Mutating a nanobody against an archaeal ABC transporter domain-containing protein

Target, an ABC transporter domain-containing protein from Archaea: MPRNSSEEMTTFRRENIGYVFQFFNLLQDLTVLENILLIQELAGGRDEKRARELLALVGLEDEVDRFPTEISGGQQQRVAIARSLAKRPKLLLGDELTGNLDTKTSSMVMEVLVKACEAENITTVFVTHDESLTRYATRIIRLDSGVIISDEIV

Starting nanobody binder, numbered sequentially along its chain: QVQLQESGGGLVQPGGSLRLSCAASGDFSSINLVGWYRQAPGHQRELVAVKDTNGNAAYTESVKGRFTISRDNARKMVYLQMNSLKPEDTAVYYCNARRSGSISFRSDEYDYWGQGTQVTVSS

The two are predicted to dock like this:
Amino acid sequence: MPRNSSEEMTTFRRENIGYVFQFFNLLQDLTVLENILLIQELAGGRDEKRARELLALVGLEDEVDRFPTEISGGQQQRVAIARSLAKRPKLLLGDELTGNLDTKTSSMVMEVLVKACEAENITTVFVTHDESLTRYATRIIRLDSGVIISDEIV
Amino acid sequence: QVQLQESGGGLVQPGGSLRLSCAASGDFSSINLVGWYRQAPGHQRELVAVKDTNGNAAYTESVKGRFTISRDNARKMVYLQMNSLKPEDTAVYYCNARRSGSISFRSDEYDYWGQGTQVTVSS
């Protein structure tokens, strides 16, 4: 069995790990609020108060009754962030989570992510090709062809 | 109105597979969300998987990678393919269907329910 790393944790830890992807994967027939409630139910039970609090944390308290097609890509990504927090993960993994977004929207989404993860005391690891996003990190690991070439504390 | 009937449950050894089927009758075209719930003895019913009309699916963490929900609208069927079964998957499995996009997801508030099919995974 491989030894654990921050993002190489195996299936043993996946129930405590949240994921945020470049593609939002919201259920299109559900409202913003219902997408959060669904994840809570899949994780053991609904908590509408917390669902609304998570949406407020990502700045979407006024959009809870809208469907994904009625909100912007940046808003959909913020719903996906709130959704990833709904099961109370200890670790959040992001894979090119702003790759579909323009630079201004990407900065806003990253600020929301950092704020939300600090508020929830969640360790966050994200993978990106965008060097400008390193300004949000406390530790930067650089890879070249799968090999670590640097590991910096900021 | 929609009526649902599950089948395909049974006894299986750990590591085995089963495919649950849910046959719908009535106005299936009005159904926006289909799903599977399960209830083990002494536990509350829990949501296992859902699928919307656009092909998006979501799963409870303990079944991700092992279970696949699918839907055949022409045949009015919903399926749950269950692979790598474990003793903790033992439960009565219920098919569920809902016809609106602004619906609470509490288990007792879904629109239509089947009668359940028993899945038993014995060591």

Every structure and outcome here is a computed prediction, and none has been measured.

1. Would the N56I/S104R variant be a stronger or a weaker candidate for binding the target? Prediction: stronger, it seems. In the binder's CDR2, I56 rests against target L27 as N56 did, but offers that leucine a nonpolar partner. In CDR3, S104 only grazes target E34 and R46, whereas R104 hydrogen-bonds to E34 through its backbone. Either mutation could supply the gain. Both are kept in the baseline, the best design so far, on which the next variant is built.

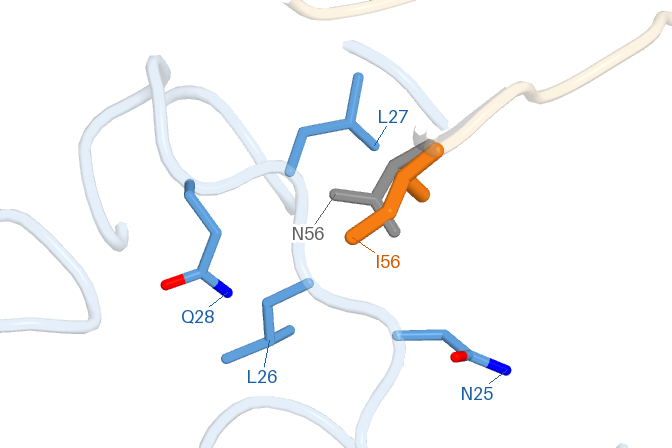
N56I beside target N25, L26, L27 and Q28, with the old side chain gray, the new one orange and target residues blue. In every panel, a dashed line is a polar contact in that particular model; the text counts only contacts that most of the models share.

2. Would the N32W/S102R/R104F variant hurt the binder's grip on the target? Prediction: yes, it would weaken binding. In CDR1, W32 keeps the contact with target D29 and adds L30. In CDR3, R102 trades a glancing contact with target E34 for packing on F67 and a hydrogen bond to the D65 backbone. However, F104 loses the bond to target E34, and binder D52 comes away from target L27. These losses may outweigh the additions, and the baseline stays.

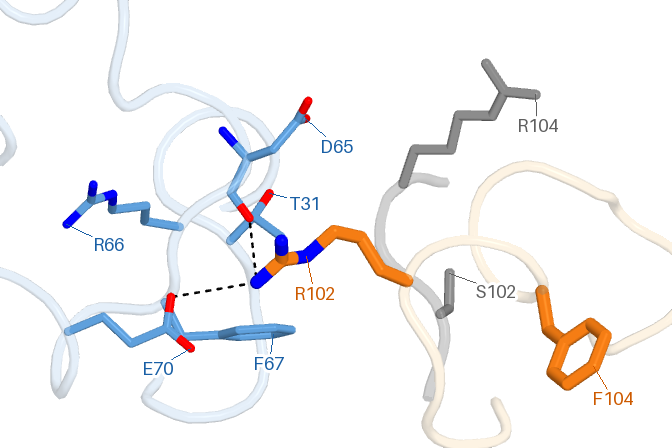
R104F and S102R near target T31, D65, R66, F67 and E70, with the old binder laid onto the new pose.

3. What consequence does I56N/I103P/R104N/F105P have for binding? Prediction: binding becomes weaker. N56 still meets target L27, but CDR3 largely lets go. The baseline's F105 lies against target L30, E34, L37 and R46 and bonds to E34 through its backbone. P105 only brushes E34 and R46, and neither P103 nor N104 holds a steady contact. Proline restricts the backbone and has no amide hydrogen to donate, which may disrupt this loop. None of the mutations is kept.

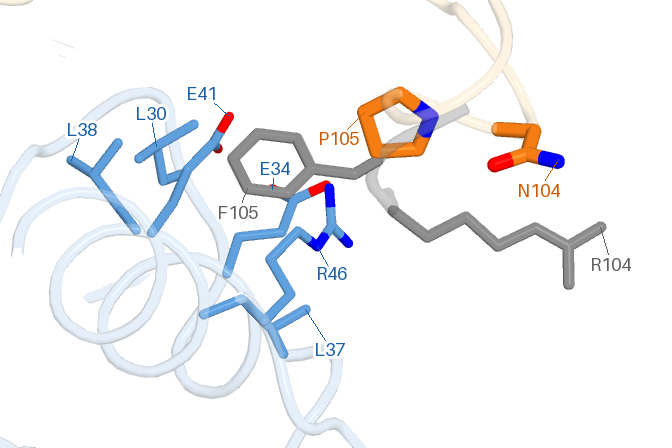
F105P and R104N with target L30, E34, L37, L38, E41 and R46.

4. How would T53Y/I56Y affect target engagement? Prediction: probably much weaker engagement. In CDR2, T53 hydrogen-bonds to target D29 through both backbone and side chain, while Y53 hardly reaches it. Y56 packs against target L27 and Q28, but binder D52 loses its own contact with L27. The bulky rings may keep CDR2 from seating closely on this target loop. The baseline is unchanged.

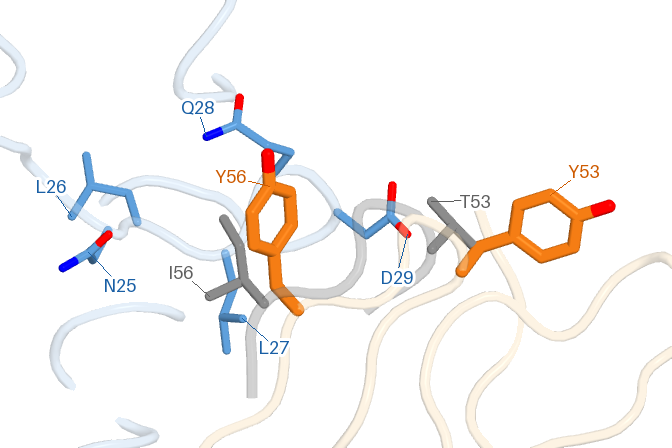
I56Y and T53Y along the target stretch from N25 to D29.

5. Would R104K/F105Y make a stronger or a weaker candidate? Prediction: neither; it seems equivalent. K104 replaces the backbone bond to target E34 with packing there and a salt bridge to target D65. Y105 loses the contacts of F105, while binder I103 settles against target E34 and forms a backbone bond to R46. CDR3 appears to exchange one set of contacts for a comparable one, and the baseline stays.

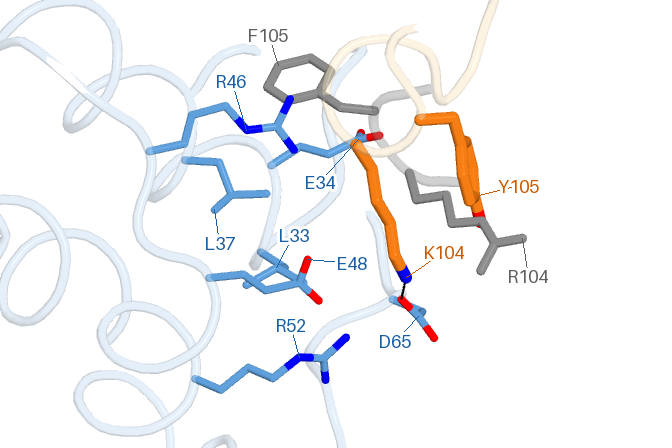
F105Y and R104K near target E34, L37, R46 and D65.

6. Would Y59L/R98E hurt the binder's grip? Prediction: yes, it would weaken binding greatly. In the baseline, Y59 of CDR2 lightly touches target L42, and R98 of CDR3 sits near the like-charged target R46. Reversing that charge looks helpful on paper, yet the variant cannot be placed on the target with confidence. The old contacts do not explain so large a loss. Both mutations are dropped.

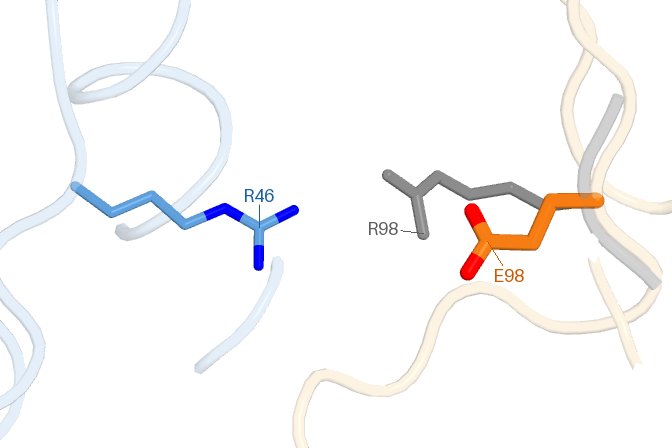
R98E beside target R46, with the variant laid onto the earlier design's pose.

7. What does D52V/Y59M/I103L do to binding? Prediction: binding becomes far weaker. No reliable bound arrangement emerges, so only the old contacts offer clues. Binder Y59 and I103 merely skim the target, but D52 in CDR2 packs against target L27 and D29 and hydrogen-bonds to the Q28 backbone. A valine side chain cannot make that bond, making D52V a plausible cause, though Y59 is also replaced in variant 6. The baseline stands.

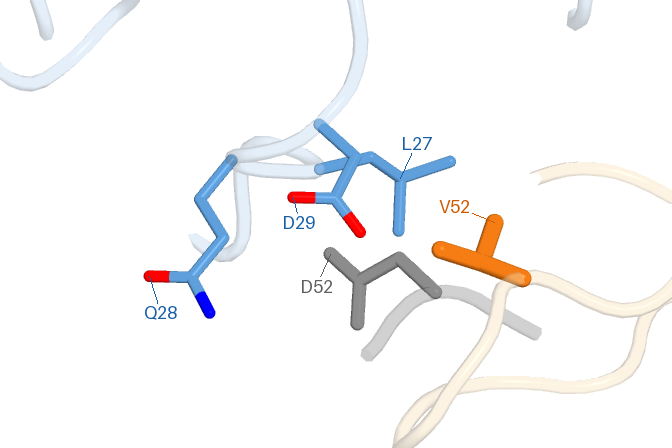
D52V with target L27, Q28 and D29.

8. What would L33E/D52R mean for target engagement? Prediction: probably much weaker engagement. Again the binder has no dependable position on the target. Binder L33, in CDR1, lies at the edge of target L27 and L30, an unpromising place for a charge. R52 could in principle pair with target D29, but it may be too long for the space D52 occupies. Neither mutation is carried forward.

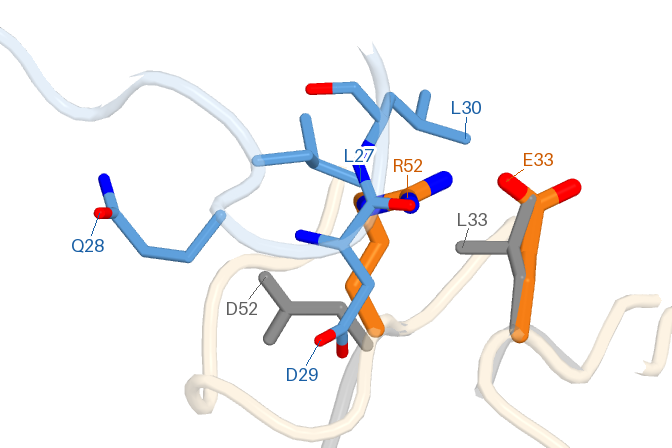
D52R and L33E near target L27 through L30, with the variant laid onto the earlier design's pose.

9. Would L33M/D52S be a stronger or a weaker candidate? Prediction: neither; it looks about the same. Binder M33 reaches target D29 and L30, and S52 retains packing on target L27, giving up the Q28 bond but also the charge repulsion with D29. In CDR3, R104 loses its bond to target E34 and F105 leaves target L30. Aspartate thus seems replaceable at binder position 52 by a small polar residue, at least alongside M33. The baseline is retained.

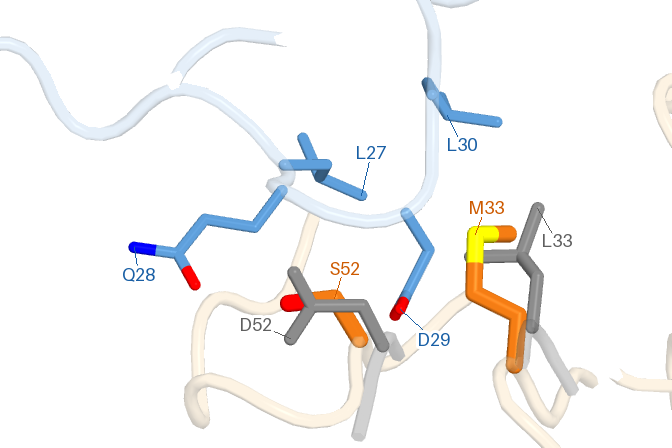
D52S and L33M with target L27, Q28, D29 and L30.

10. Would S29N/S100R/I103Y/D108W hurt the binder's grip? Prediction: no, it would improve it. In CDR3, where S100 and D108 have no steady partners, R100 forms a salt bridge with target E34, bonds to the D29 backbone and lies against F67, while W108 meets target L30. Binder N29 in CDR1 and Y103 make no lasting contact. The pose shifts, and R104 loses its bond to target E34. R100 is a plausible contributor on this acidic patch, but is not tested alone. All four mutations enter the baseline.

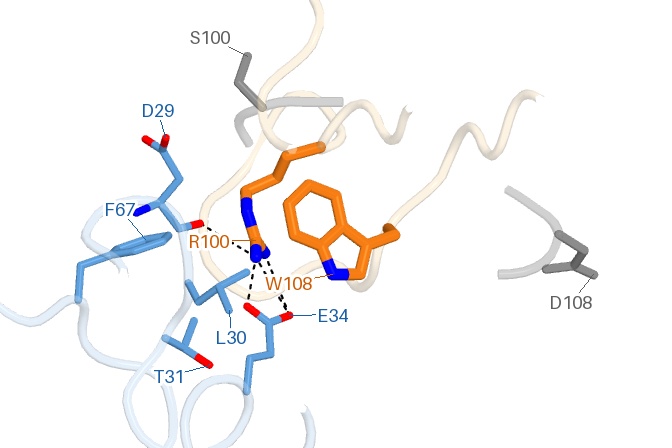
S100R and D108W near target D29, L30, T31, E34 and F67.

11. What consequence does T53S/F105S/W108D have for binding? Prediction: binding becomes stronger. S53 preserves the hydrogen bonds of T53 to target D29. F105 has no steady contact by now, nor does S105, and restoring D108 gives up target L30. The pose shifts again: binder R100 turns from target E34 to a salt bridge with D29 and a bond to the Q28 backbone. Binder N32 gains packing on D29, while framework Y37 loses its bond to target E41. The gain may come from this reseating, and the variant becomes the baseline.

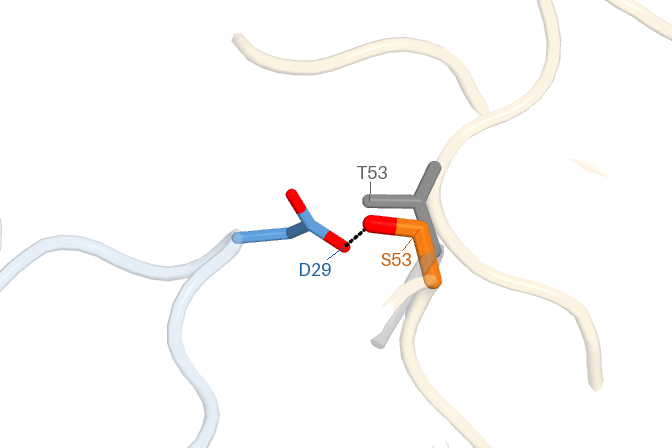
T53S beside target D29.

12. How would S53R/R104F affect target engagement? Prediction: probably weaker engagement. The baseline's R104 now lies along target L33, E34 and L37, makes backbone bonds to E34 and R46, and forms a salt bridge with E48. F104 packs against target L37, L38 and R46 without those polar links. R53 keeps only the backbone bond to target D29, and binder R100 loses its salt bridge and hydrogen bond. Lost polar pairing is the likely cost, and the baseline stays.

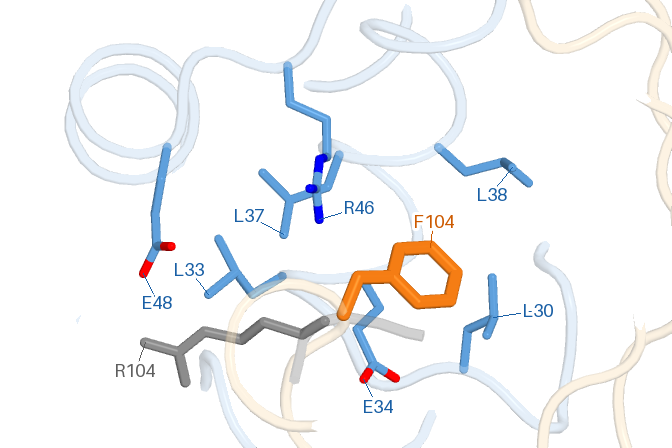
R104F among target L33, E34, L37, L38, R46 and E48.

13. Would N54G/E109K be a stronger or a weaker candidate? Prediction: neither; it seems equivalent. In CDR2, N54 rests on target Q28, whereas G54 only grazes D29. Position 109 in CDR3 has no steady contact with either charge. Neither side chain appears to contribute much, and the mutations are not kept.

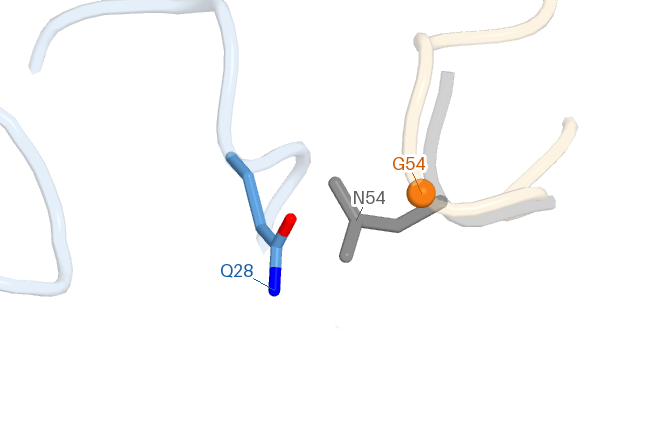
N54G beside target Q28.

14. Would R100V/R104E hurt the binder's grip? Prediction: yes, it would weaken binding. V100 scarcely touches target D29, losing the arginine's salt bridge there and its contacts with Q28 and F67. E104 keeps a backbone bond to target E34, but loses the E48 salt bridge and brings a negative charge close to target E34 and D65. Both mutations probably suit this acidic surface poorly, so the baseline keeps its arginines.

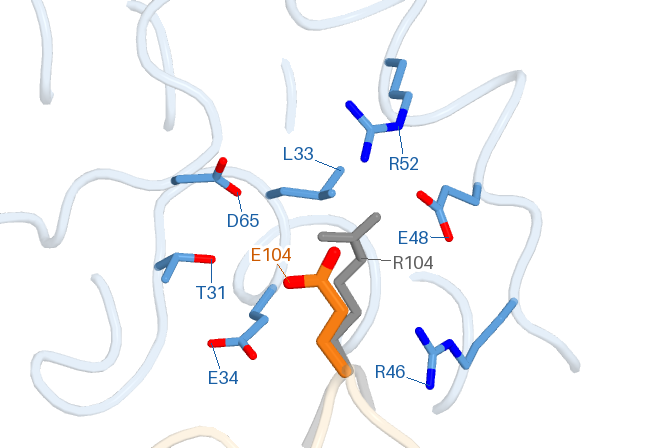
R104E near target E34, R46, E48, R52 and D65.

15. What does R106S/D111N do to binding? Prediction: little; binding is about unchanged. In CDR3, S106 gives up the packing of R106 against target R46, but also removes a like-charge pairing, and the effects may cancel. Binder R104 loses its backbone bond to R46, and position 111 has no steady contact before or after. The baseline stays.

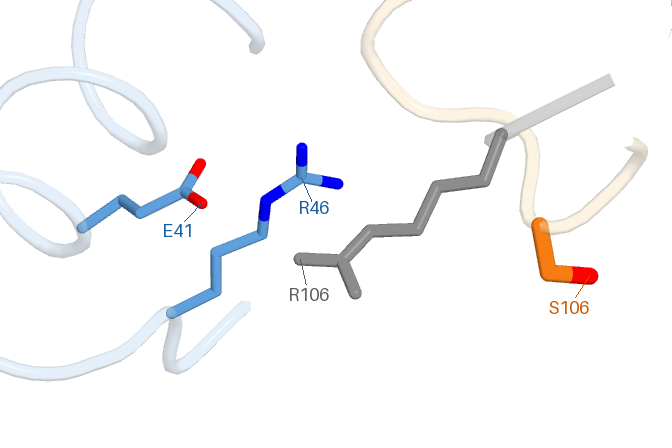
R106S with target E41 and R46.

The best design overall is variant 11, which carries S29N/T53S/N56I/S100R/I103Y/S104R/F105S relative to the start. It is predicted to bind far better than the starting nanobody, with moderate confidence in the modelled interface.

Final sequence: QVQLQESGGGLVQPGGSLRLSCAASGDFNSINLVGWYRQAPGHQRELVAVKDSNGIAAYTESVKGRFTISRDNARKMVYLQMNSLKPEDTAVYYCNARRRGSYRSRSDEYDYWGQGTQVTVSS

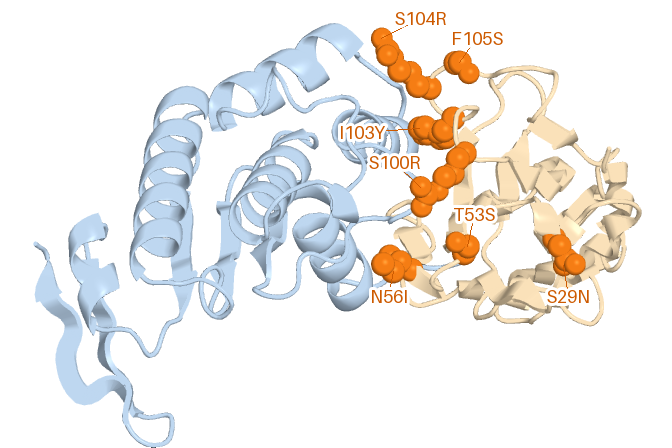
The whole final complex, with the target pale blue, the binder pale orange and side chains that differ from the start as orange spheres.

The predictions favor a binder that covers both the target loop from N25 to L30 and the helical surface from L33 to L42. Because every variant combines mutations, preferences at single positions are inferences. Against the loop, CDR2 does best with compact polar residues, D or S at 52 and S or T at 53, and with nonpolar I56 beside target L27.

In CDR3, the predictions favor long, positive side chains: R100 pairs with target D29 and R104 with target E48, and lysine at 104 is tolerated in an earlier baseline. Y103, without a steady contact when introduced, ends up against target L30, E34, L37, L38 and R46 and hydrogen-bonded to E41, suggesting a place for an aromatic ring with a polar tip. Binder L47, V50 and T60 cover target L38, E41 and L42, and binder E61 pairs with target K87, though none of these is varied.

The predictions disfavor bulky residues at binder position 53, valine or arginine at 52, prolines at 103 and 105, and removing the positive charge at 100 or 104. They also argue for caution at Y59 and R98, since every variant that changes either is expected to bind far more weakly.